# Reading an antibody interface on a clan AA aspartic protease

The target was a clan AA aspartic protease, possibly one domain of it, from unclassified Deltaproteobacteria. Its site lay mainly on strands, bordered by loops and helices, and mixed hydrophobic with charged side chains.

Target sequence: MVEMDGYVDRSTLTPFVRLKLISAMDEEIELSAIIDTGYNGEVILSENKIQEMGLEFLGTIDTELADGKIVELDLFRGRIKWFGRIQEVAVGASRSEDTLLGTLLLADCELDINFKDGWAKIEQLVSKT

Starting antibody Fv: VH: EVKLVESGGGLVQPGGSLRLSCATSGFTSKSYLEAWVRQPPGKALEWLAFILSVGRLVTTDYSASVKGRFTISRDNSQSILYLQMNTLRAEDSATYYCARRDLLGPLLEYWGQGTLVTVSA VL: QVLMTQTPLSLPVSLGDQASISCRSSQSLQHRLGENMLEWYLQKPGQSPKLLIYKVSNRFSGVPDRFSGSGSGTDFTLKISRVEAEDLGVYYCFQSLRRPRTFGGGTKLEIK

Co-folded model of the target and the binder:
């Protein structure tokens, strides 16, 4: 089994993992991503980061906020290094500077977060064939 | 080979209904756009509706000409895209195509061969 | 809806001629973060449409380099440097930025 280590920012009680991304110019960038179990896509980046990385626009999808309002989410082509492999992901654009990691990337993983001790762990669960 | 295959076209009276199906075999990506496009005989292509999906995030959209009368949907377990057409009018007579583009990976786009819908008394 | 106007409606040519087809949109097709979402399709007689050009100027896989696209904002052009018999059919521009997505009215490329 393959593991990634994260952490909890104790001042905000926010769980993070370091996420390695690859720009459209093939440059590696590492960002601290919030582990966000409330986001059901793959990745959220700020508009500034998307522009700096030169990511390709894919389209717009509607999402529903907790209060029922429908909002648009612009999607961009991204690449990440995820458990030793480069894979393409859909990147949602945000006006916030926060980077979010969503549950679609966690679908085959076990997530452990210890807020008291300030650590997080993502373990990739390998499918049997 | 990956293929789209439409079915369900035919002759129907005004005010009637049809359900078109589009078999989408061989696609494994969870990030895609699938659409219905029609073309009346001798006329231009008209975009009707799409499903855009990124994992569990799903959006549908419709052209004004069919909104409220047509419903796009997908059975993911069978890999079938549907167009439910209600309250049909003579101007809905056309060849109906389904199309798919994967959003991630190499740019790949596929169209079916079309199914004819004729609305007449 | 975004109106897509193509000119000419019919374009008679001799084989080997250069052909030029114009597409004008009623609203800008440029996404606020940079790209123009304009595509070109060819529909040959009796066939389904086939993608030729995406994002203004990128040739789809298998499309010959005699096809080129240009433009930005609201004005776009498809050029064919030397028309061949296999290029005959109806060309459509298509915008994929704004909902609903829309096709142009088509341009028929045909022999004089």
């Amino acid at each position: 089994m393959v593991e990634m280590d994260g952490y909890v920012d104790r001042s905000t009680l926010t769980p993070f993992v370091r996420l390695k991304l690859i720009s459209a110019m093939d440059e590696e960038i590492e960002l601290s991503a919030i582990i966000d179990t409330g986001y059901n896509g793959e990745v959220i980046l700020s508009e500034n980061k998307i522009q700096e990385m030169g990511l390709e626009f894919l389209g717009t999808i509607d999402t529903e906020l907790a209060d029922g309002k429908i909002v648009e989410l612009d999607l961009f082509r991204g690449r990440i290094k995820w458990f030793g492999r480069i894979q393409e992901v859909a990147v949602g654009a945000s006006r916030s500077e926060d980077t979010l990691l969503g549950t679609l990337l966690l679908a085959d993983c076990e997530l452990d977060i210890n807020f008291k001790d300030g650590w997080a762990k993502i373990e990739q669960l390998v499918s049997k064939t | 080979e990956v293929k789209l295959v439409e079915s369900g076209g035919g002759l129907v009276q005004p005010g009637g209904s049809l359900r078109l199906s589009c078999a989408t075999s061989g696609f494994t990506s969870k990030s895609y756009l699938e659409a219905w496009v029609r073309q009346p005989p001798g006329k231009a292509l008209e975009w009707l509706a799409f499903i855009l999906s990124v994992g569990r995030l799903v959006t549908t959209d419709y052209s004004a000409s069919v909104k409220g009368r047509f419903t796009i949907s997908r059975d993911n377990s069978q890999s079938i895209l549907y167009l439910q057409m209600n309250t049909l009018r003579a101007e809905d007579s056309a060849t109906y195509y389904c199309a798919r583009r994967d959003l991630l990976g190499p740019l790949l786009e596929y169209w079916g061969q079309g199914t004819l819908v004729t609305v007449s008394a | 809806q975004v109106l897509m106007t193509q000119t000419p409606l019919s374009l008679p040519v001799s084989l080997g001629d250069q052909a030029s087809i114009s597409c004008r949109s009623s609203q800008s097709l440029q996404h606020r973060l940079g790209e123009n979402m304009l595509e070109w399709y060819l529909q040959k007689p009796g066939q389904s449409p086939k993608l030729l050009i995406y994002k203004v100027s990128n040739r789809f896989s298998g499309v010959p380099d005699r096809f080129s696209g240009s433009g930005s904002g609201t004005d776009f052009t498809l050029k064919i440097s030397r028309v061949e018999a296999e290029d005959l059919g109806v060309y459509y521009c298509f915008q994929s930025l704004r909902r609903p997505r829309t096709f142009g009215g088509g341009t028929k490329l045909e022999i004089k």

The structures and binding effects here were model predictions, so experiments might show something different. Numbering runs sequentially along each chain. Each design was compared with its parent, the best sequence up to that point.

## The hydrophobic contacts and the light-chain edge

Heavy-chain L52M was predicted to enhance affinity, and it became the parent. Leucine and methionine both packed against target I61. The flexible methionine may have fitted more comfortably, but the contacts alone did not explain the gain.

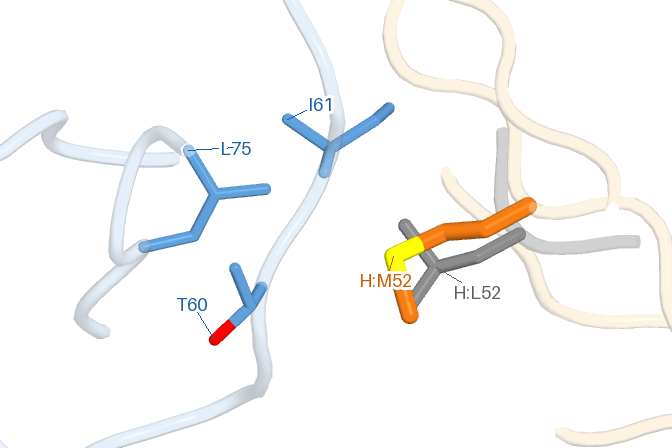
Heavy-chain L52M beside target T60, I61 and L75, with the old side chain gray, the new one orange and target residues blue. Throughout, dashed lines are the polar contacts of just the one model drawn; the description keeps to bonds found in a majority of the models.

Heavy-chain S31G with light-chain L33R/M37I/R99A amounted to a large downgrade in predicted binding. Light-chain R33 formed salt bridges with target E47 and D74, but light-chain A99 lost the arginine's hydrogen bond to target T60 and salt bridge to D62. The pose also shifted. New charge pairs evidently did not guarantee a better interface.

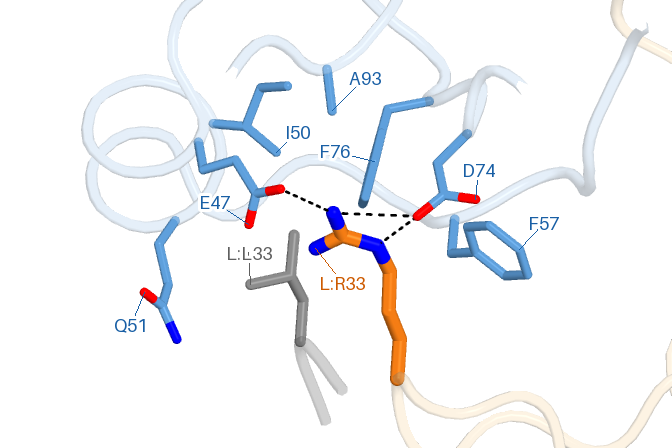
Light-chain L33R among target E47, F57, D74 and F76.

Once light-chain Q30L was in the sequence, predicted affinity was essentially unchanged. Neither side chain made a lasting contact with the target, and the parent was kept.

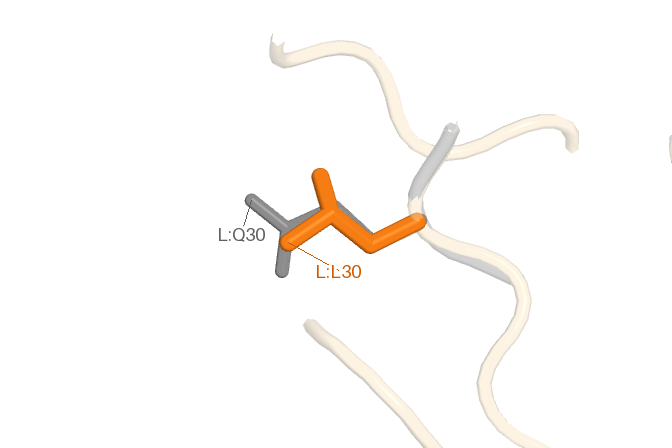
Light-chain Q30L, with no target residue near enough to draw.

Heavy-chain K30S/L57Q/L104F with light-chain E35Q read as a gain for modelled binding and became the parent. Heavy-chain L104 had packed against target V89 and A90; phenylalanine also covered L58, R77 and E88, and its backbone hydrogen-bonded to R77. Light-chain Q35 added a bond to the target L55 backbone and removed a negative charge beside target E56. Either could have helped, outweighing the looser packing of heavy-chain Q57, but this design could not apportion credit.

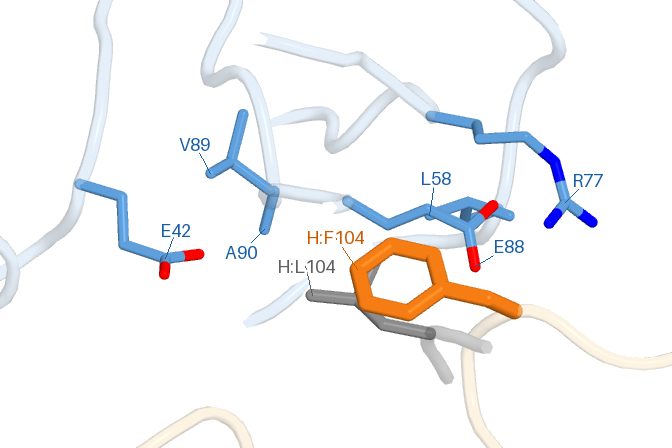
Heavy-chain L104F beside target L58, R77, E88, V89 and A90.

With heavy-chain M52R/Q57G and light-chain Q35N/S96N in place, the antibody was predicted to bind far worse. The shorter light-chain N35 lost its hydrogen bonds to the backbone of target L55 and F57. Heavy-chain R52 put a charge against hydrophobic target I61, heavy-chain G57 lost contact, and the pose moved.

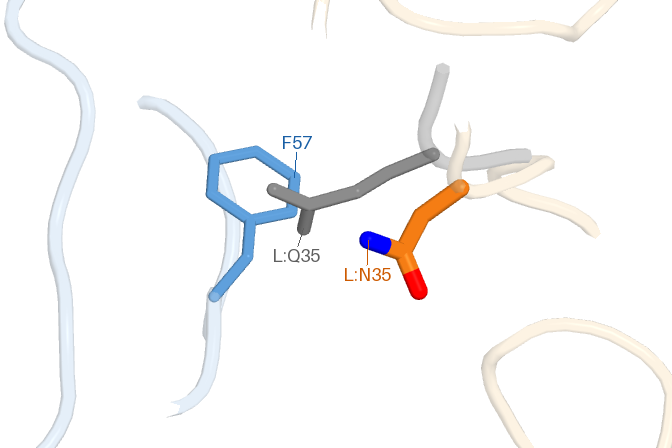
Light-chain Q35N near target F57, with the old binder overlaid on the new pose.

## The periphery and CDR-H2

Heavy-chain L107G with light-chain Q30L/R101H was a predicted improvement, and all three substitutions were carried forward. None of the new residues held a steady target contact, and of the old ones only light-chain R101 had grazed target L58 and G59. The contacts left the gain unexplained, though an indirect effect on loop shape was possible.

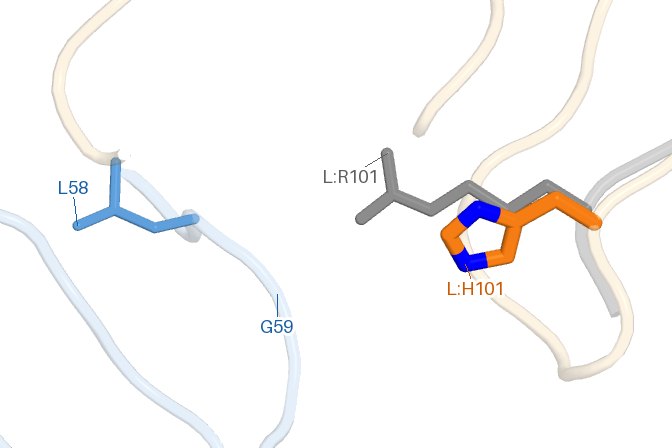
Light-chain R101H near target L58 and G59.

Heavy-chain T59A was affinity-neutral in the model, so the parent stayed. Threonine had hydrogen-bonded to the target D62 backbone; alanine lost that bond but packed against both I61 and D62. The bond appeared dispensable, perhaps because packing compensated.

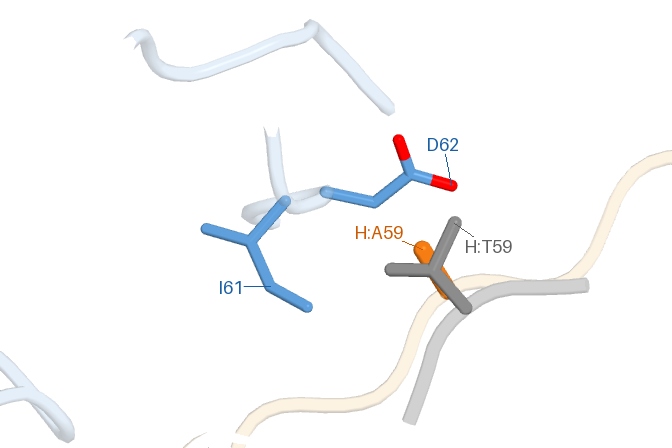
Heavy-chain T59A beside target I61 and D62.

## CDR-H3 and its neighbours

Heavy-chain R101P/F104D with light-chain L33I represented a severe downgrade in computed binding. Proline lost heavy-chain R101's hydrogen bond to the target L58 backbone. Aspartate only brushed target R77, leaving behind the broad patch that phenylalanine had covered. Light-chain I33 kept its contacts, but the pose shifted.

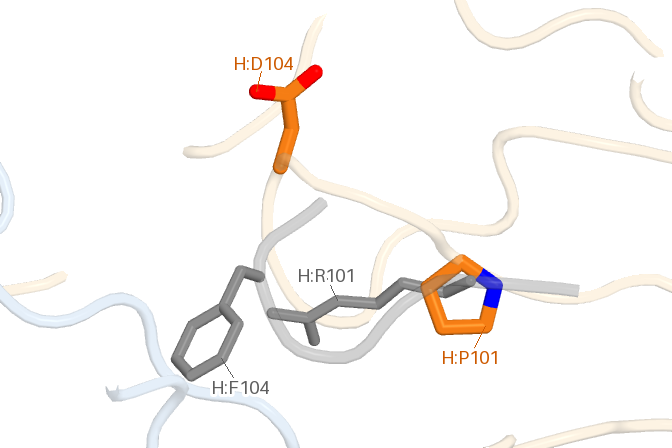
Heavy-chain F104D and R101P, with the old binder overlaid on the new pose and no target residue close enough to draw.

Once heavy-chain F104V was introduced on its own, predicted affinity was much lower. Valine preserved the backbone hydrogen bond to target R77 but none of the packing against L58, R77, E88, V89 and A90. This isolated substitution suggested that hydrophobicity was insufficient here: the side chain also needed reach and a broad face.

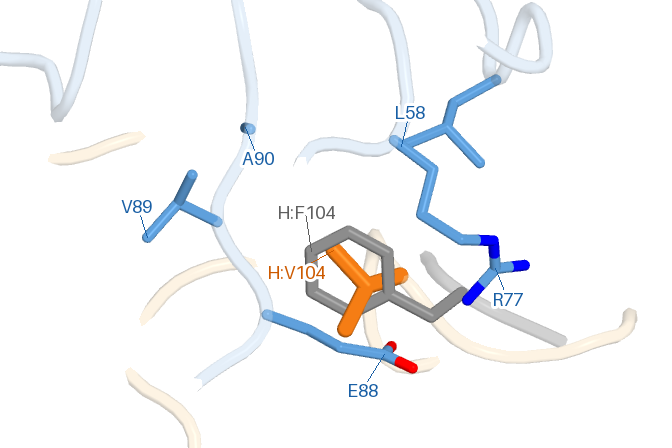
Heavy-chain F104V beside target L58, R77, E88, V89 and A90.

Heavy-chain L103V with light-chain H31F/R99Q came out as a heavy loss for modelled binding. Heavy-chain V103 still packed against target L58. Light-chain F31 kept target F57 and F76 but could not replace histidine's hydrogen bond to D74, while neutral light-chain Q99 gave up the salt bridges to target D62 and E72. Leaving these acids without their partners probably contributed.

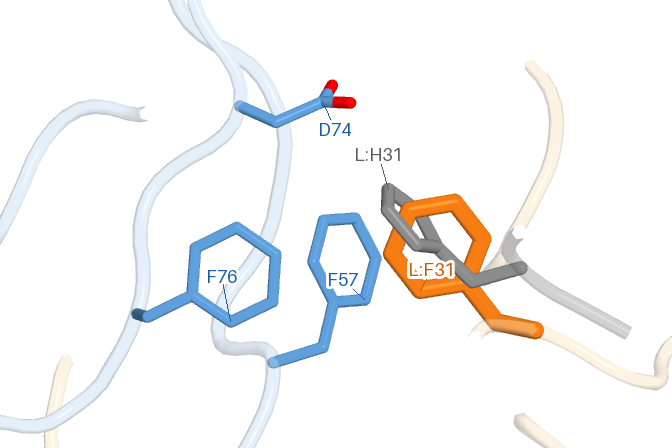
Light-chain H31F beside target F57, D74 and F76.

With heavy-chain L103Y/F104S and light-chain L33I in place, the antibody was expected to bind much more weakly. Heavy-chain Y103 retained target L58, and light-chain I33 added target Q51 to E47 and F76. The small, polar heavy-chain S104, however, lost all steady contact and the pose changed, consistent with a need for the ring.

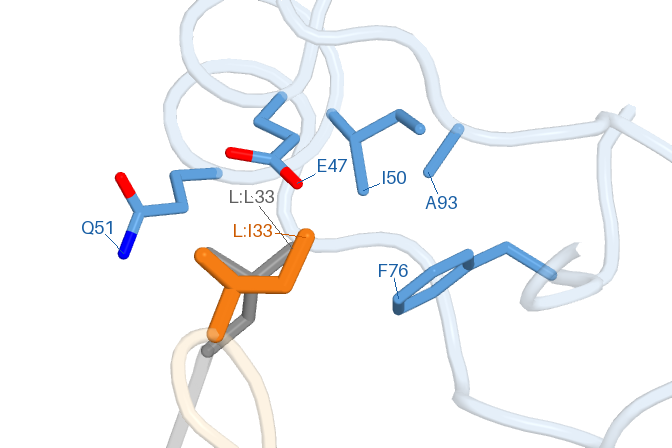
Light-chain L33I among target E47, Q51 and F76.

Heavy-chain V54T/T59I/L103I/F104Y produced a large predicted impairment. Heavy-chain Y104 gained hydrogen bonds to target E42 and the A90 backbone but no longer packed against E88 or A90. Heavy-chain T54 lost target L75, heavy-chain I103 scarcely reached target L58, and light-chain R99 released target T60. With so much changing, tyrosine itself could not be blamed.

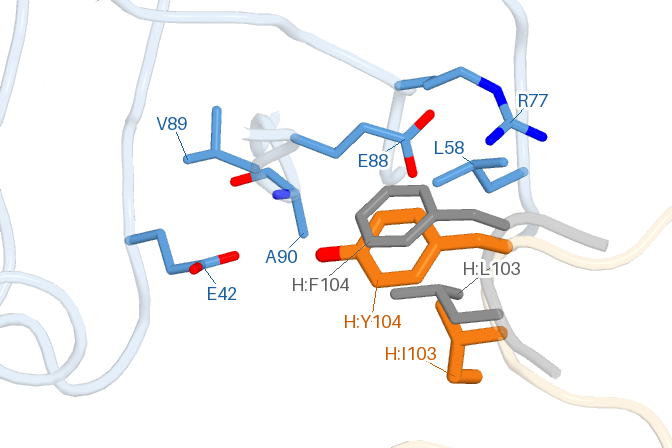
Heavy-chain F104Y and L103I near target E42, L58, R77, V89 and A90.

## The acidic residues and their partners

Heavy-chain G55K with light-chain R32Y/L33G/S96N was affinity-reducing in the model. Heavy-chain K55 gained a salt bridge to target E42. Light-chain Y32 exchanged salt bridges with target E47 and D74 for packing and a hydrogen bond to D74, and light-chain G33 gave up nearly all the leucine's packing on target E47 and F76. The losses apparently outweighed the new bridge.

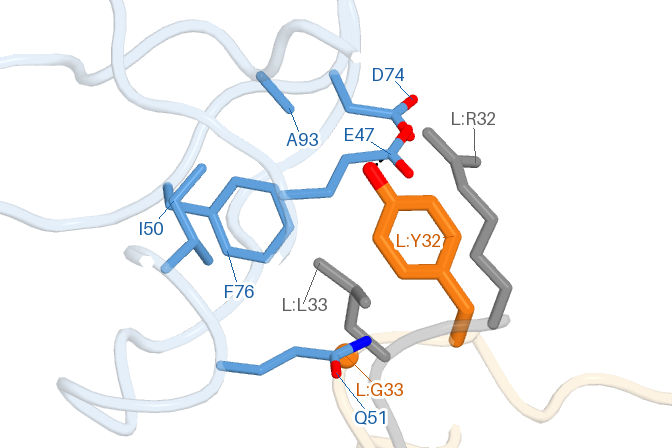
Light-chain R32Y and L33G near target E47, D74 and F76.

Light-chain H31G/Q35N/R99K was a downgrade to predicted binding. In that chain, G31 lost every contact, N35 lost the hydrogen bond to the target F57 backbone, and K99 kept the salt bridges to target D62 and E72 but not the bonds to T60. Lysine preserved the charge, yet offers fewer hydrogen-bond donors than arginine.

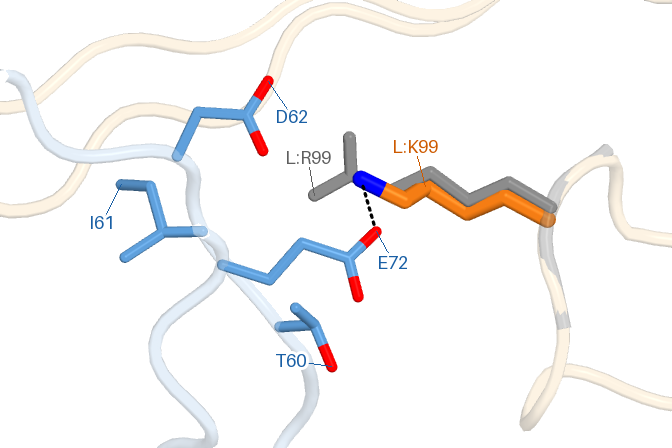
Light-chain R99K beside target T60, D62 and E72.

Once heavy-chain G55K/R101D/F104L and light-chain R32K were introduced, expected affinity was lower. Heavy-chain K55 again paired with target E42, but heavy-chain D101 lost the bond to the target L58 backbone. Heavy-chain L104 packed only against target L58, and light-chain K32 bridged to target E47 but no longer to D74.

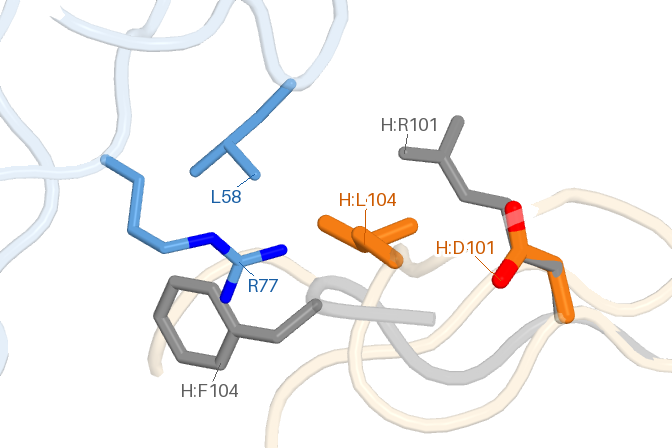
Heavy-chain F104L and R101D near target L58 and R77, with the old binder overlaid on the new pose.

## What the site asked of a binder

The best design carried heavy-chain K30S/L52M/L57Q/L104F/L107G and light-chain Q30L/E35Q/R101H. It was predicted to bind far better than the starting antibody, with a confidently modelled interface.

Final sequence: VH: EVKLVESGGGLVQPGGSLRLSCATSGFTSSSYLEAWVRQPPGKALEWLAFIMSVGRQVTTDYSASVKGRFTISRDNSQSILYLQMNTLRAEDSATYYCARRDLFGPGLEYWGQGTLVTVSA VL: QVLMTQTPLSLPVSLGDQASISCRSSQSLLHRLGQNMLEWYLQKPGQSPKLLIYKVSNRFSGVPDRFSGSGSGTDFTLKISRVEAEDLGVYYCFQSLRRPHTFGGGTKLEIK

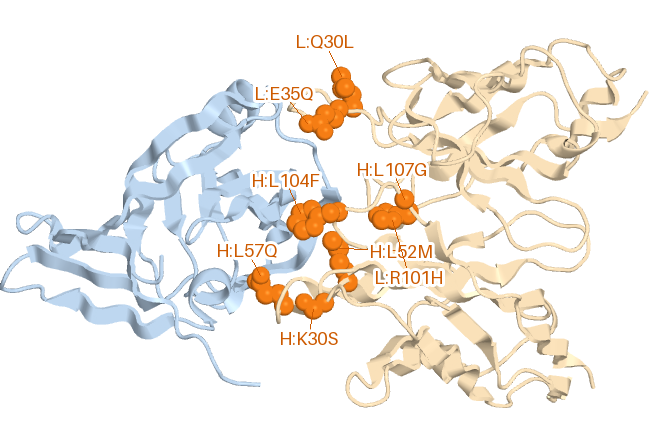
The final complex, with the target pale blue, the antibody pale orange and side chains that differ from the start as orange spheres.

The predictions most clearly favored phenylalanine at heavy-chain 104, spanning target L58, R77 and E88 through A90. They also favored methionine over leucine at heavy-chain 52, against target I61. Nearby, heavy-chain V54 and L103 supplied hydrophobic packing, and heavy-chain R101 bonded to the target L58 backbone.

On the light chain, where the evidence came from combined substitutions, the predictions favored arginine at 32 for target E47 and D74, and at 99 for target T60, D62 and E72. They preferred histidine at light-chain 31, which both packed and hydrogen-bonded, leucine at 33 against target F76, and glutamine at 35, long enough to reach the target F57 backbone.

The models argued against shrinking heavy-chain 104, removing the partners of the target's acids, or sacrificing established packing while adding a salt bridge. Light-chain 30 and heavy-chain 59 each tolerated the single substitution tested there.